Client: What are we starting from, and how does the binder sit?

The target is the sulfurtransferase complex subunit TusB from Neptuniibacter: MTLHILNKSPSNTGVIKDMLQAVSENDSILMMEDAAYFVLEAHVAVFGSLPKSVQLYALSPDIEARGLSSKTPSIITLIDDKGFVQLCCDNSKTVSWF

The starting nanobody is: QVQLQESGGGLVQAGGSLRLSCAASGTTISDNVVGWYRQAPGKERELVAGINNRGTTVYADSVKGRFTISRDNAKNTVYLQMNSLKPEDTAVYYCAVFLLKLSRGSRGYGYWGQGTQVTVSS

Predicted structure:
Amino acid sequence: MTLHILNKSPSNTGVIKDMLQAVSENDSILMMEDAAYFVLEAHVAVFGSLPKSVQLYALSPDIEARGLSSKTPSIITLIDDKGFVQLCCDNSKTVSWF
Amino acid sequence: QVQLQESGGGLVQAGGSLRLSCAASGTTISDNVVGWYRQAPGKERELVAGINNRGTTVYADSVKGRFTISRDNAKNTVYLQMNSLKPEDTAVYYCAVFLLKLSRGSRGYGYWGQGTQVTVSS
Repeated sequence: MTLHILNKSPSNTGVIKDMLQAVSENDSILMMEDAAYFVLEAHVAVFGSLPKSVQLYALSPDIEARGLSSKTPSIITLIDDKGFVQLCCDNSKTVSWF
Repeated sequence: QVQLQESGGGLVQAGGSLRLSCAASGTTISDNVVGWYRQAPGKERELVAGINNRGTTVYADSVKGRFTISRDNAKNTVYLQMNSLKPEDTAVYYCAVFLLKLSRGSRGYGYWGQGTQVTVSS
């Protein structure tokens, strides 16, 4: 199981494409910083090609700081900083896409 | 070039204390997530404690109230203070860093130390 950490906004299409090609079944994706904007309806569809076993997370402080709390779809699990540390530590491999 | 060096392990009586250190080079500890893990013979490696770039900590239920993770940014070092040690705390303890801050266009990995043995006698 691999945790993919993404901090680039949706406008960084090259980085996103590279990450999506590397994601496998049972992997997790954590969106932080400007990647919080991926929760918006216009951008969340990019994850539609991923296996259903892939878990999607977003960091709640980054969501709240950008006013995105009410716009976060249910397929994205919001986590706080404690959840973030736990998620990093629970995966056998972590890859940052910065 | 990220390297982690654990120290501070050893033999201690039940009820005693040890302080583990994880000195890092090639990365800045305060920019990243750092975890202490342990692995006893015949068991899976388990998280003991973690600290993120904001200073938020997590602990395994089995160590809450007894263990404290902290860091010294000037020394680029993370600590695990282990109090009220029990025989079931006997394990090899590892630190690991999960990189959150990278140069543009780089990719980061989790890096692990070599481990330090902690043995708690009854």

Consultant: The model cannot place it on the target with any confidence. All structures and effects on binding here are computed, not measured. Residues are numbered sequentially along each chain, without an antibody scheme. Each replacement is made in the nanobody and compared with the template, the best design so far.

Client: What does Arg107Phe do in CDR3?

Consultant: With no settled pose, Arg107 has no identifiable partner. Trading its charge for an aromatic ring is expected to leave affinity about the same. The placement stays uncertain, and the template stands.

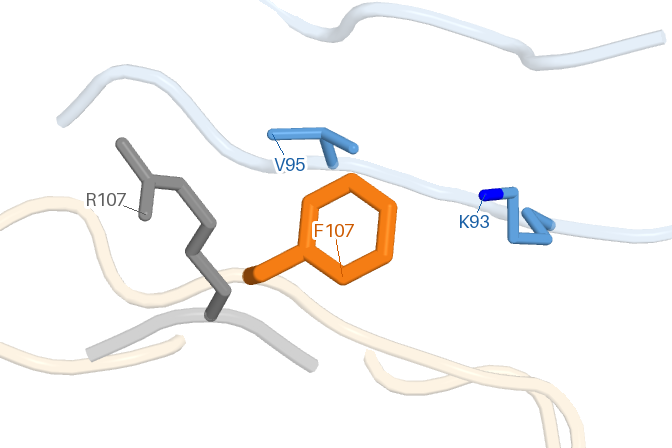
Arg107Phe near target Lys93 and Val95, with the old binder laid onto the new pose, the old side chain gray, the new one orange and target residues blue. In every panel, a dashed line is a polar contact in that particular model; a bond that most other predictions lack is treated as absent in the text.

Client: And Lys101Asn, in the same loop?

Consultant: The lysine's contacts are equally uncertain. No real change in affinity is expected from the neutral amide, and no dependable pose emerges, so Lys101 stays.

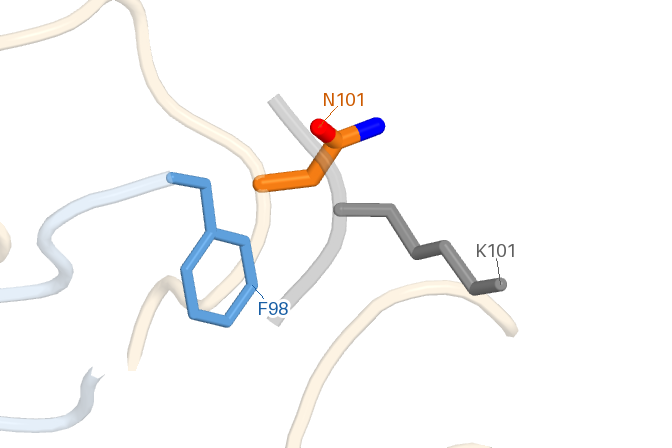
Lys101Asn beside target Phe98.

Client: What about Gly50Glu in CDR2?

Consultant: Gly50 cannot be assigned a contact either. Adding an acidic side chain is expected to reduce affinity and is dropped. Neither version docks reliably, so the cause is unclear.

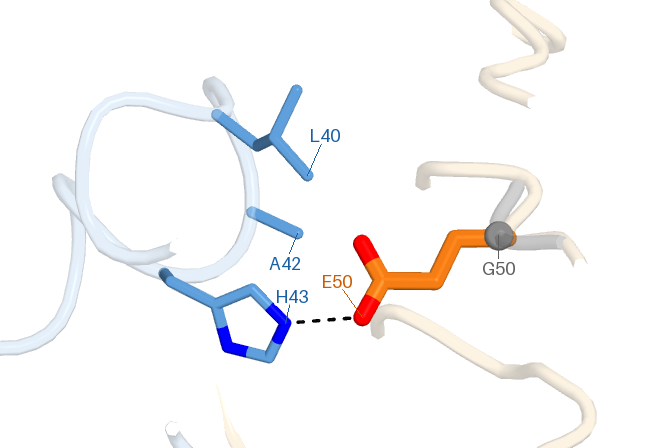
Gly50Glu near target Leu40, Ala42 and His43, with the old binder laid onto the new pose.

Client: How does Ser106Gly fare in CDR3?

Consultant: Ser106 has no established partner. Glycine is expected to enhance affinity, and this becomes the template. A credible pose appears, with Gly106 making a backbone-to-backbone hydrogen bond to the target's terminal residue, Phe98. That bond needs no side chain, so it does not explain why serine does less well.

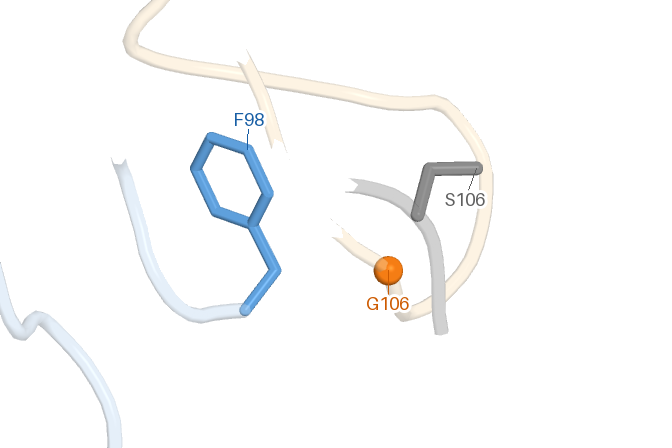
Ser106Gly beside target Phe98.

Client: Suppose that position changes again, with Gly106Pro?

Consultant: The glycine holds that backbone bond to target Phe98. Proline is expected to reduce affinity, so Gly106 remains. The pose becomes uncertain again, perhaps because proline restricts the backbone and has no amide hydrogen to donate.

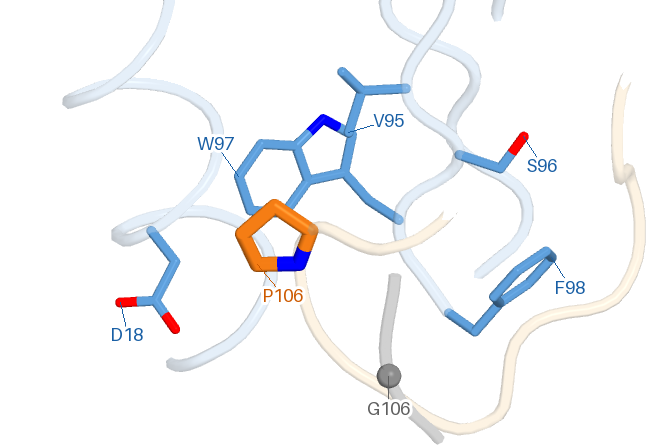
Gly106Pro laid onto the earlier pose, near target Asp18 and Val95 through Phe98.

Client: What happens with Val58Gln in CDR2?

Consultant: Val58 rests against Lys82 and Val85 on a target helix. Expected affinity hardly moves, and valine is kept. Glutamine touches the same pair, suggesting some tolerance here. Binder Gly110 also gains a backbone bond to target Thr94, without evident benefit.

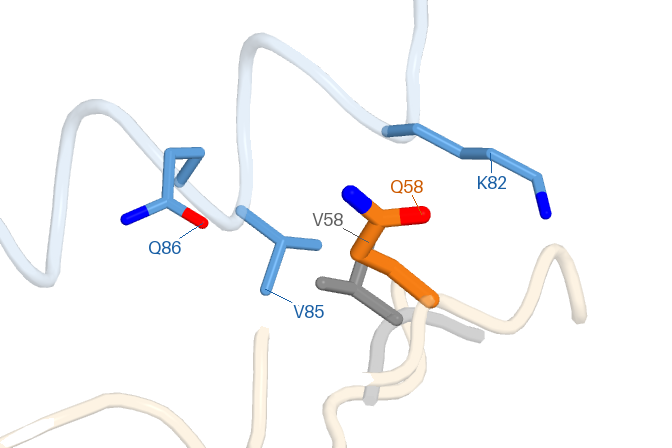
Val58Gln with target Lys82, Val85 and Gln86.

Client: And Leu100Val in CDR3?

Consultant: Leu100 lies against target Phe84. The replacement is expected to enhance affinity greatly and gives us a new template. Valine still meets Phe84, while adding contact with target Met32 and a hydrogen bond from its backbone to target Asn7.

In the framework, Tyr37 now bonds to the backbone of target Val85, and Arg45 to that of target Cys89, against which it also packs. Binder Thr56 and Val58 lose their packing on target Asp81 and Val85, respectively. A shorter nonpolar side chain may let the whole nanobody seat better.

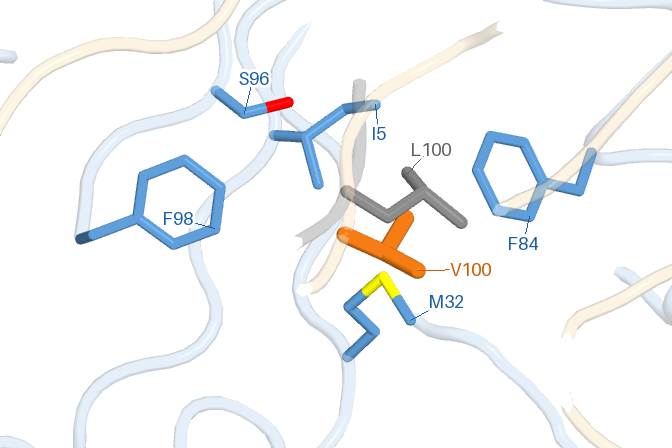
Leu100Val among target Ile5, Met32, Phe84, Ser96 and Phe98.

Client: What does Asn52Leu do in CDR2?

Consultant: Asn52 hydrogen-bonds to target Asp81. Leucine is expected to enhance affinity and is carried forward. It lies across target Asp81, Phe84 and Val85. Binder Tyr37 and Val58 also pack against Val85, though Val100 leaves Phe84. Covering this largely nonpolar helix face is probably worth more than the lost bond.

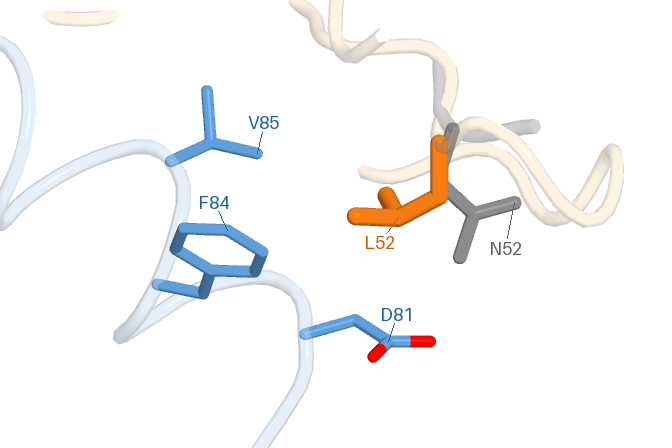
Asn52Leu with target Asp81, Phe84 and Val85.

Client: How about Gly110Tyr in CDR3?

Consultant: Gly110 pairs its backbone with that of Thr94 in the target's terminal strand. A sharp reduction in affinity is expected, so glycine stays. The variant has no reliable pose, plausibly because a bulky ring cannot fit where the chains run so close.

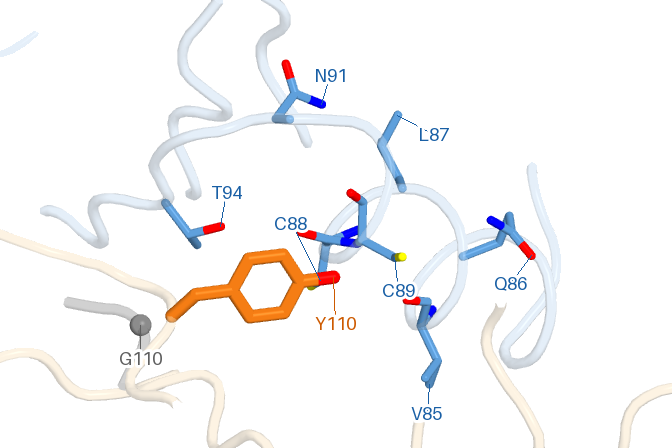
Gly110Tyr laid onto the earlier pose, near target Val85 through Cys89, Asn91 and Thr94.

Client: And Val100Asn?

Consultant: Val100 touches target Met32 and bonds through its backbone to target Asn7. Asparagine is expected to reduce affinity severely and is not adopted. It loses both contacts and meets target Phe98 instead, which binder Leu102 no longer packs against. Given the leucine result, this site seems to favor a side chain that is both compact and nonpolar.

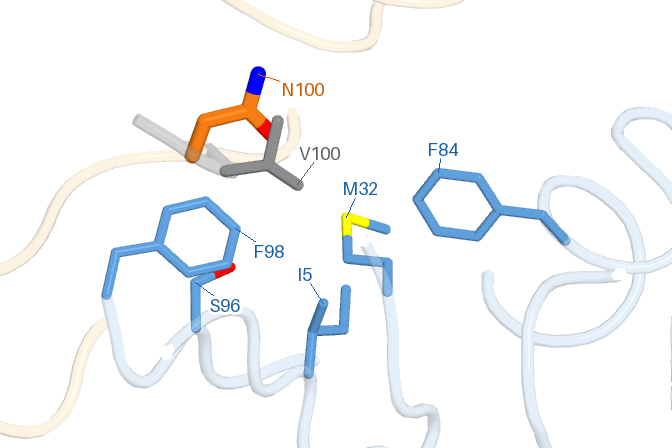
Val100Asn among target Ile5, Met32, Phe84, Ser96 and Phe98.

Client: What comes of Tyr109Ala in CDR3?

Consultant: Tyr109 leans on target Val95. Here a large reduction in affinity is expected, and tyrosine is retained. With alanine the docking becomes uncertain, suggesting that the ring helps hold the loop against the strand.

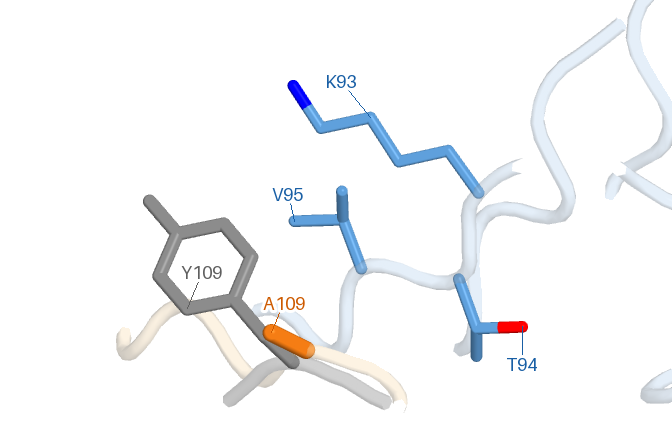
Tyr109Ala laid onto the earlier pose, near target Lys93, Thr94 and Val95.

Client: And Leu102Gly, also in CDR3?

Consultant: Leu102 sits against target Phe98. Removing its side chain is expected to enhance affinity, making this the template. Glycine only grazes Phe98, but binder Gly105 gains a backbone-to-backbone bond with it. Extra room or flexibility may help the loop settle around the strand's end.

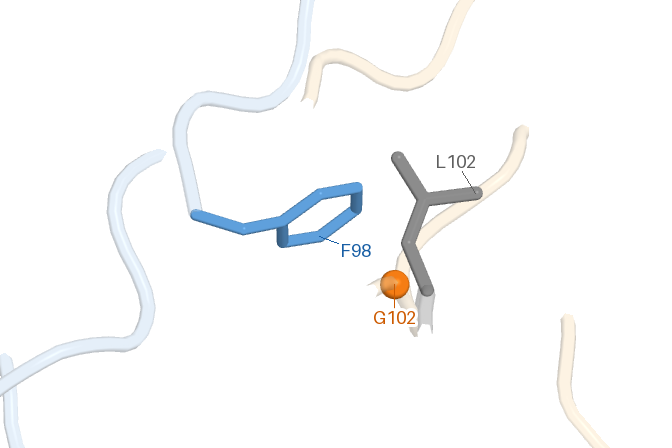
Leu102Gly beside target Phe98.

Client: What does Asn53Lys do in CDR2?

Consultant: Asn53 hydrogen-bonds to target Glu33. Lysine is expected to reduce affinity, so the template is unchanged. It forms a salt bridge with Glu33, and binder Arg45 bonds to the backbone of target Cys89. However, binder Arg54 leaves target Pro61, Thr56 loses its bond to target Asp81, and Val100 leaves target Met32. Accommodating the longer side chain may cost more than the charge pair returns.

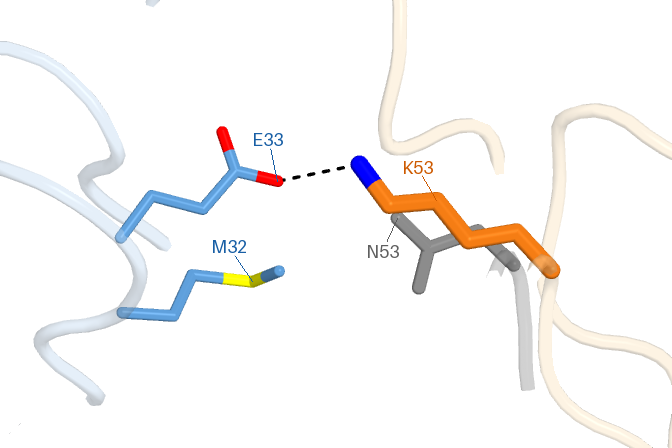
Asn53Lys with target Met32 and Glu33.

Client: What about Gly106Ala?

Consultant: Gly106 still bonds to the backbone of target Phe98. Affinity is expected to hold roughly steady, and glycine stays. Alanine makes the same bond, so a methyl group appears to fit.

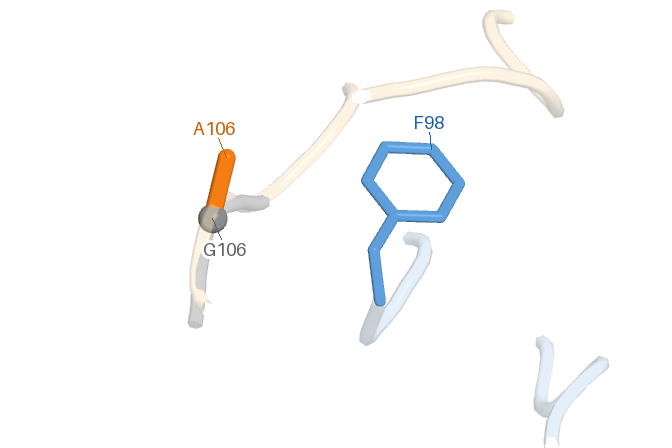
Gly106Ala beside target Phe98.

Client: How does Leu52Tyr compare?

Consultant: Leu52 covers target Asp81, Phe84 and Val85. A reduction in affinity is expected, so leucine is kept. Tyrosine touches all three and bonds to the backbone of Asp81. Binder Arg45 also bonds to the backbone of target Cys89, and Val100 regains Phe84. Yet binder Tyr37 loses its packing on Val85, Asn53 its bond to target Glu33, and Arg54 its contact with target Pro61. The larger ring may nudge CDR2 out of position.

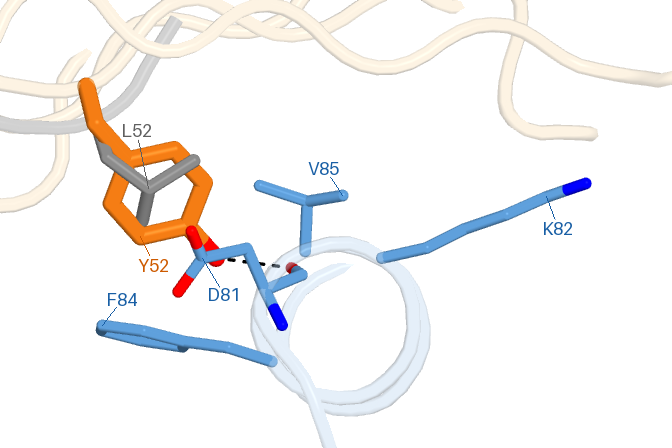
Leu52Tyr with target Asp81, Lys82, Phe84 and Val85.

Client: And Leu99Tyr in CDR3?

Consultant: The backbone of Leu99 bonds to target Ser96. This replacement is expected to reduce affinity considerably and is set aside. Tyrosine keeps that bond and reaches target Phe98, but binder Gly105 loses its backbone bond there. The contacts of binder Asn53 with target Glu33 and Arg54 with target Pro61 also disappear. The added bulk probably shifts both loops.

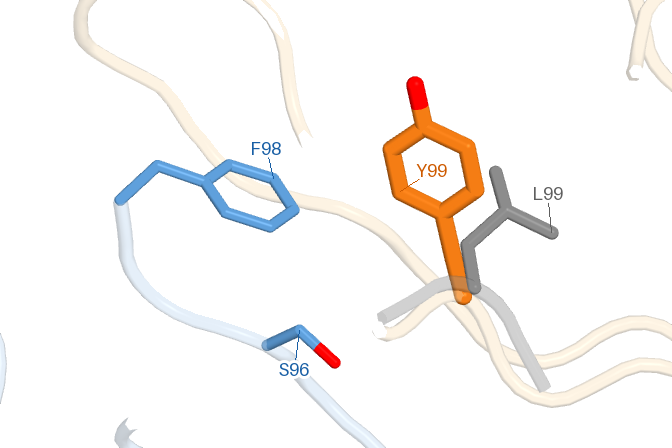
Leu99Tyr with target Ser96 and Phe98.

Client: What happens with Gly106Phe?

Consultant: Again the glycine's contact is its backbone bond to target Phe98. Expected affinity is essentially unchanged, and the template stands. Phenylalanine preserves the bond, although binder Asn53 loses its own to target Glu33. Size alone seems to matter little at 106.

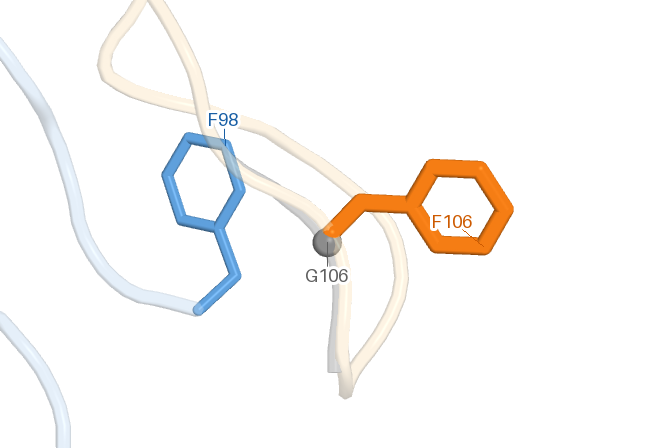
Gly106Phe beside target Phe98.

Client: Which design comes out best overall?

Consultant: The one carrying Asn52Leu/Leu100Val/Leu102Gly/Ser106Gly. It has a confidently modelled interface and is expected to enhance affinity greatly over the start.

Its sequence is: QVQLQESGGGLVQAGGSLRLSCAASGTTISDNVVGWYRQAPGKERELVAGILNRGTTVYADSVKGRFTISRDNAKNTVYLQMNSLKPEDTAVYYCAVFLVKGSRGGRGYGYWGQGTQVTVSS

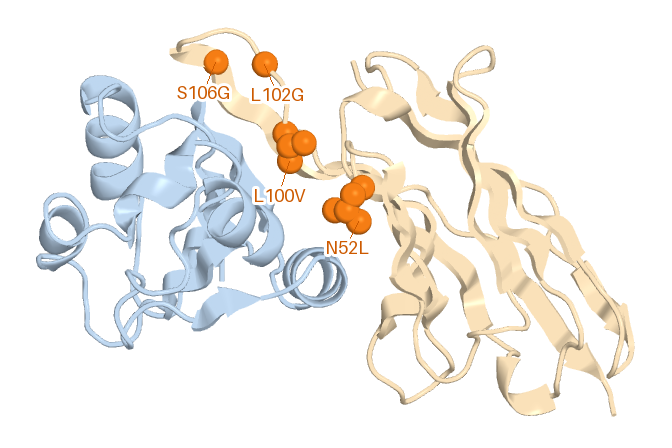
The whole final complex, with the target pale blue, the binder pale orange and side chains that differ from the start as orange spheres.

Client: So what does this target want from a binder?

Consultant: The predictions favor a CDR3 that pairs with the target's terminal strand. Binder Gly110 bonds backbone to backbone with target Thr94, Gly108 with Ser96, and Gly105 and Gly106 with Phe98, while the backbone of Leu99 also reaches Ser96. The preferred side chains are leucine at 99, a compact nonpolar valine at 100 against target Met32, glycine at 102 and 110, and tyrosine at 109 over target Val95. Position 106 accepts glycine, alanine or phenylalanine.

They also favor nonpolar cover for the helix bearing target Phe84, Val85 and Cys89, supplied by a medium-sized leucine at binder position 52 along with Val33, Tyr37, Leu47, Val58 and Trp112. Polar contacts complete the site: binder Asn53 with target Glu33, Arg54 and Thr56 with target Asp81, and Asp61 with target Lys82. Of these, only Asn53 is probed by a replacement.

The predictions argue against tyrosine at binder positions 52, 99 and 110, asparagine at 100, proline at 106, alanine at 109 and lysine at 53. A new hydrogen bond or salt bridge is not favored when it comes at the expense of the surrounding fit.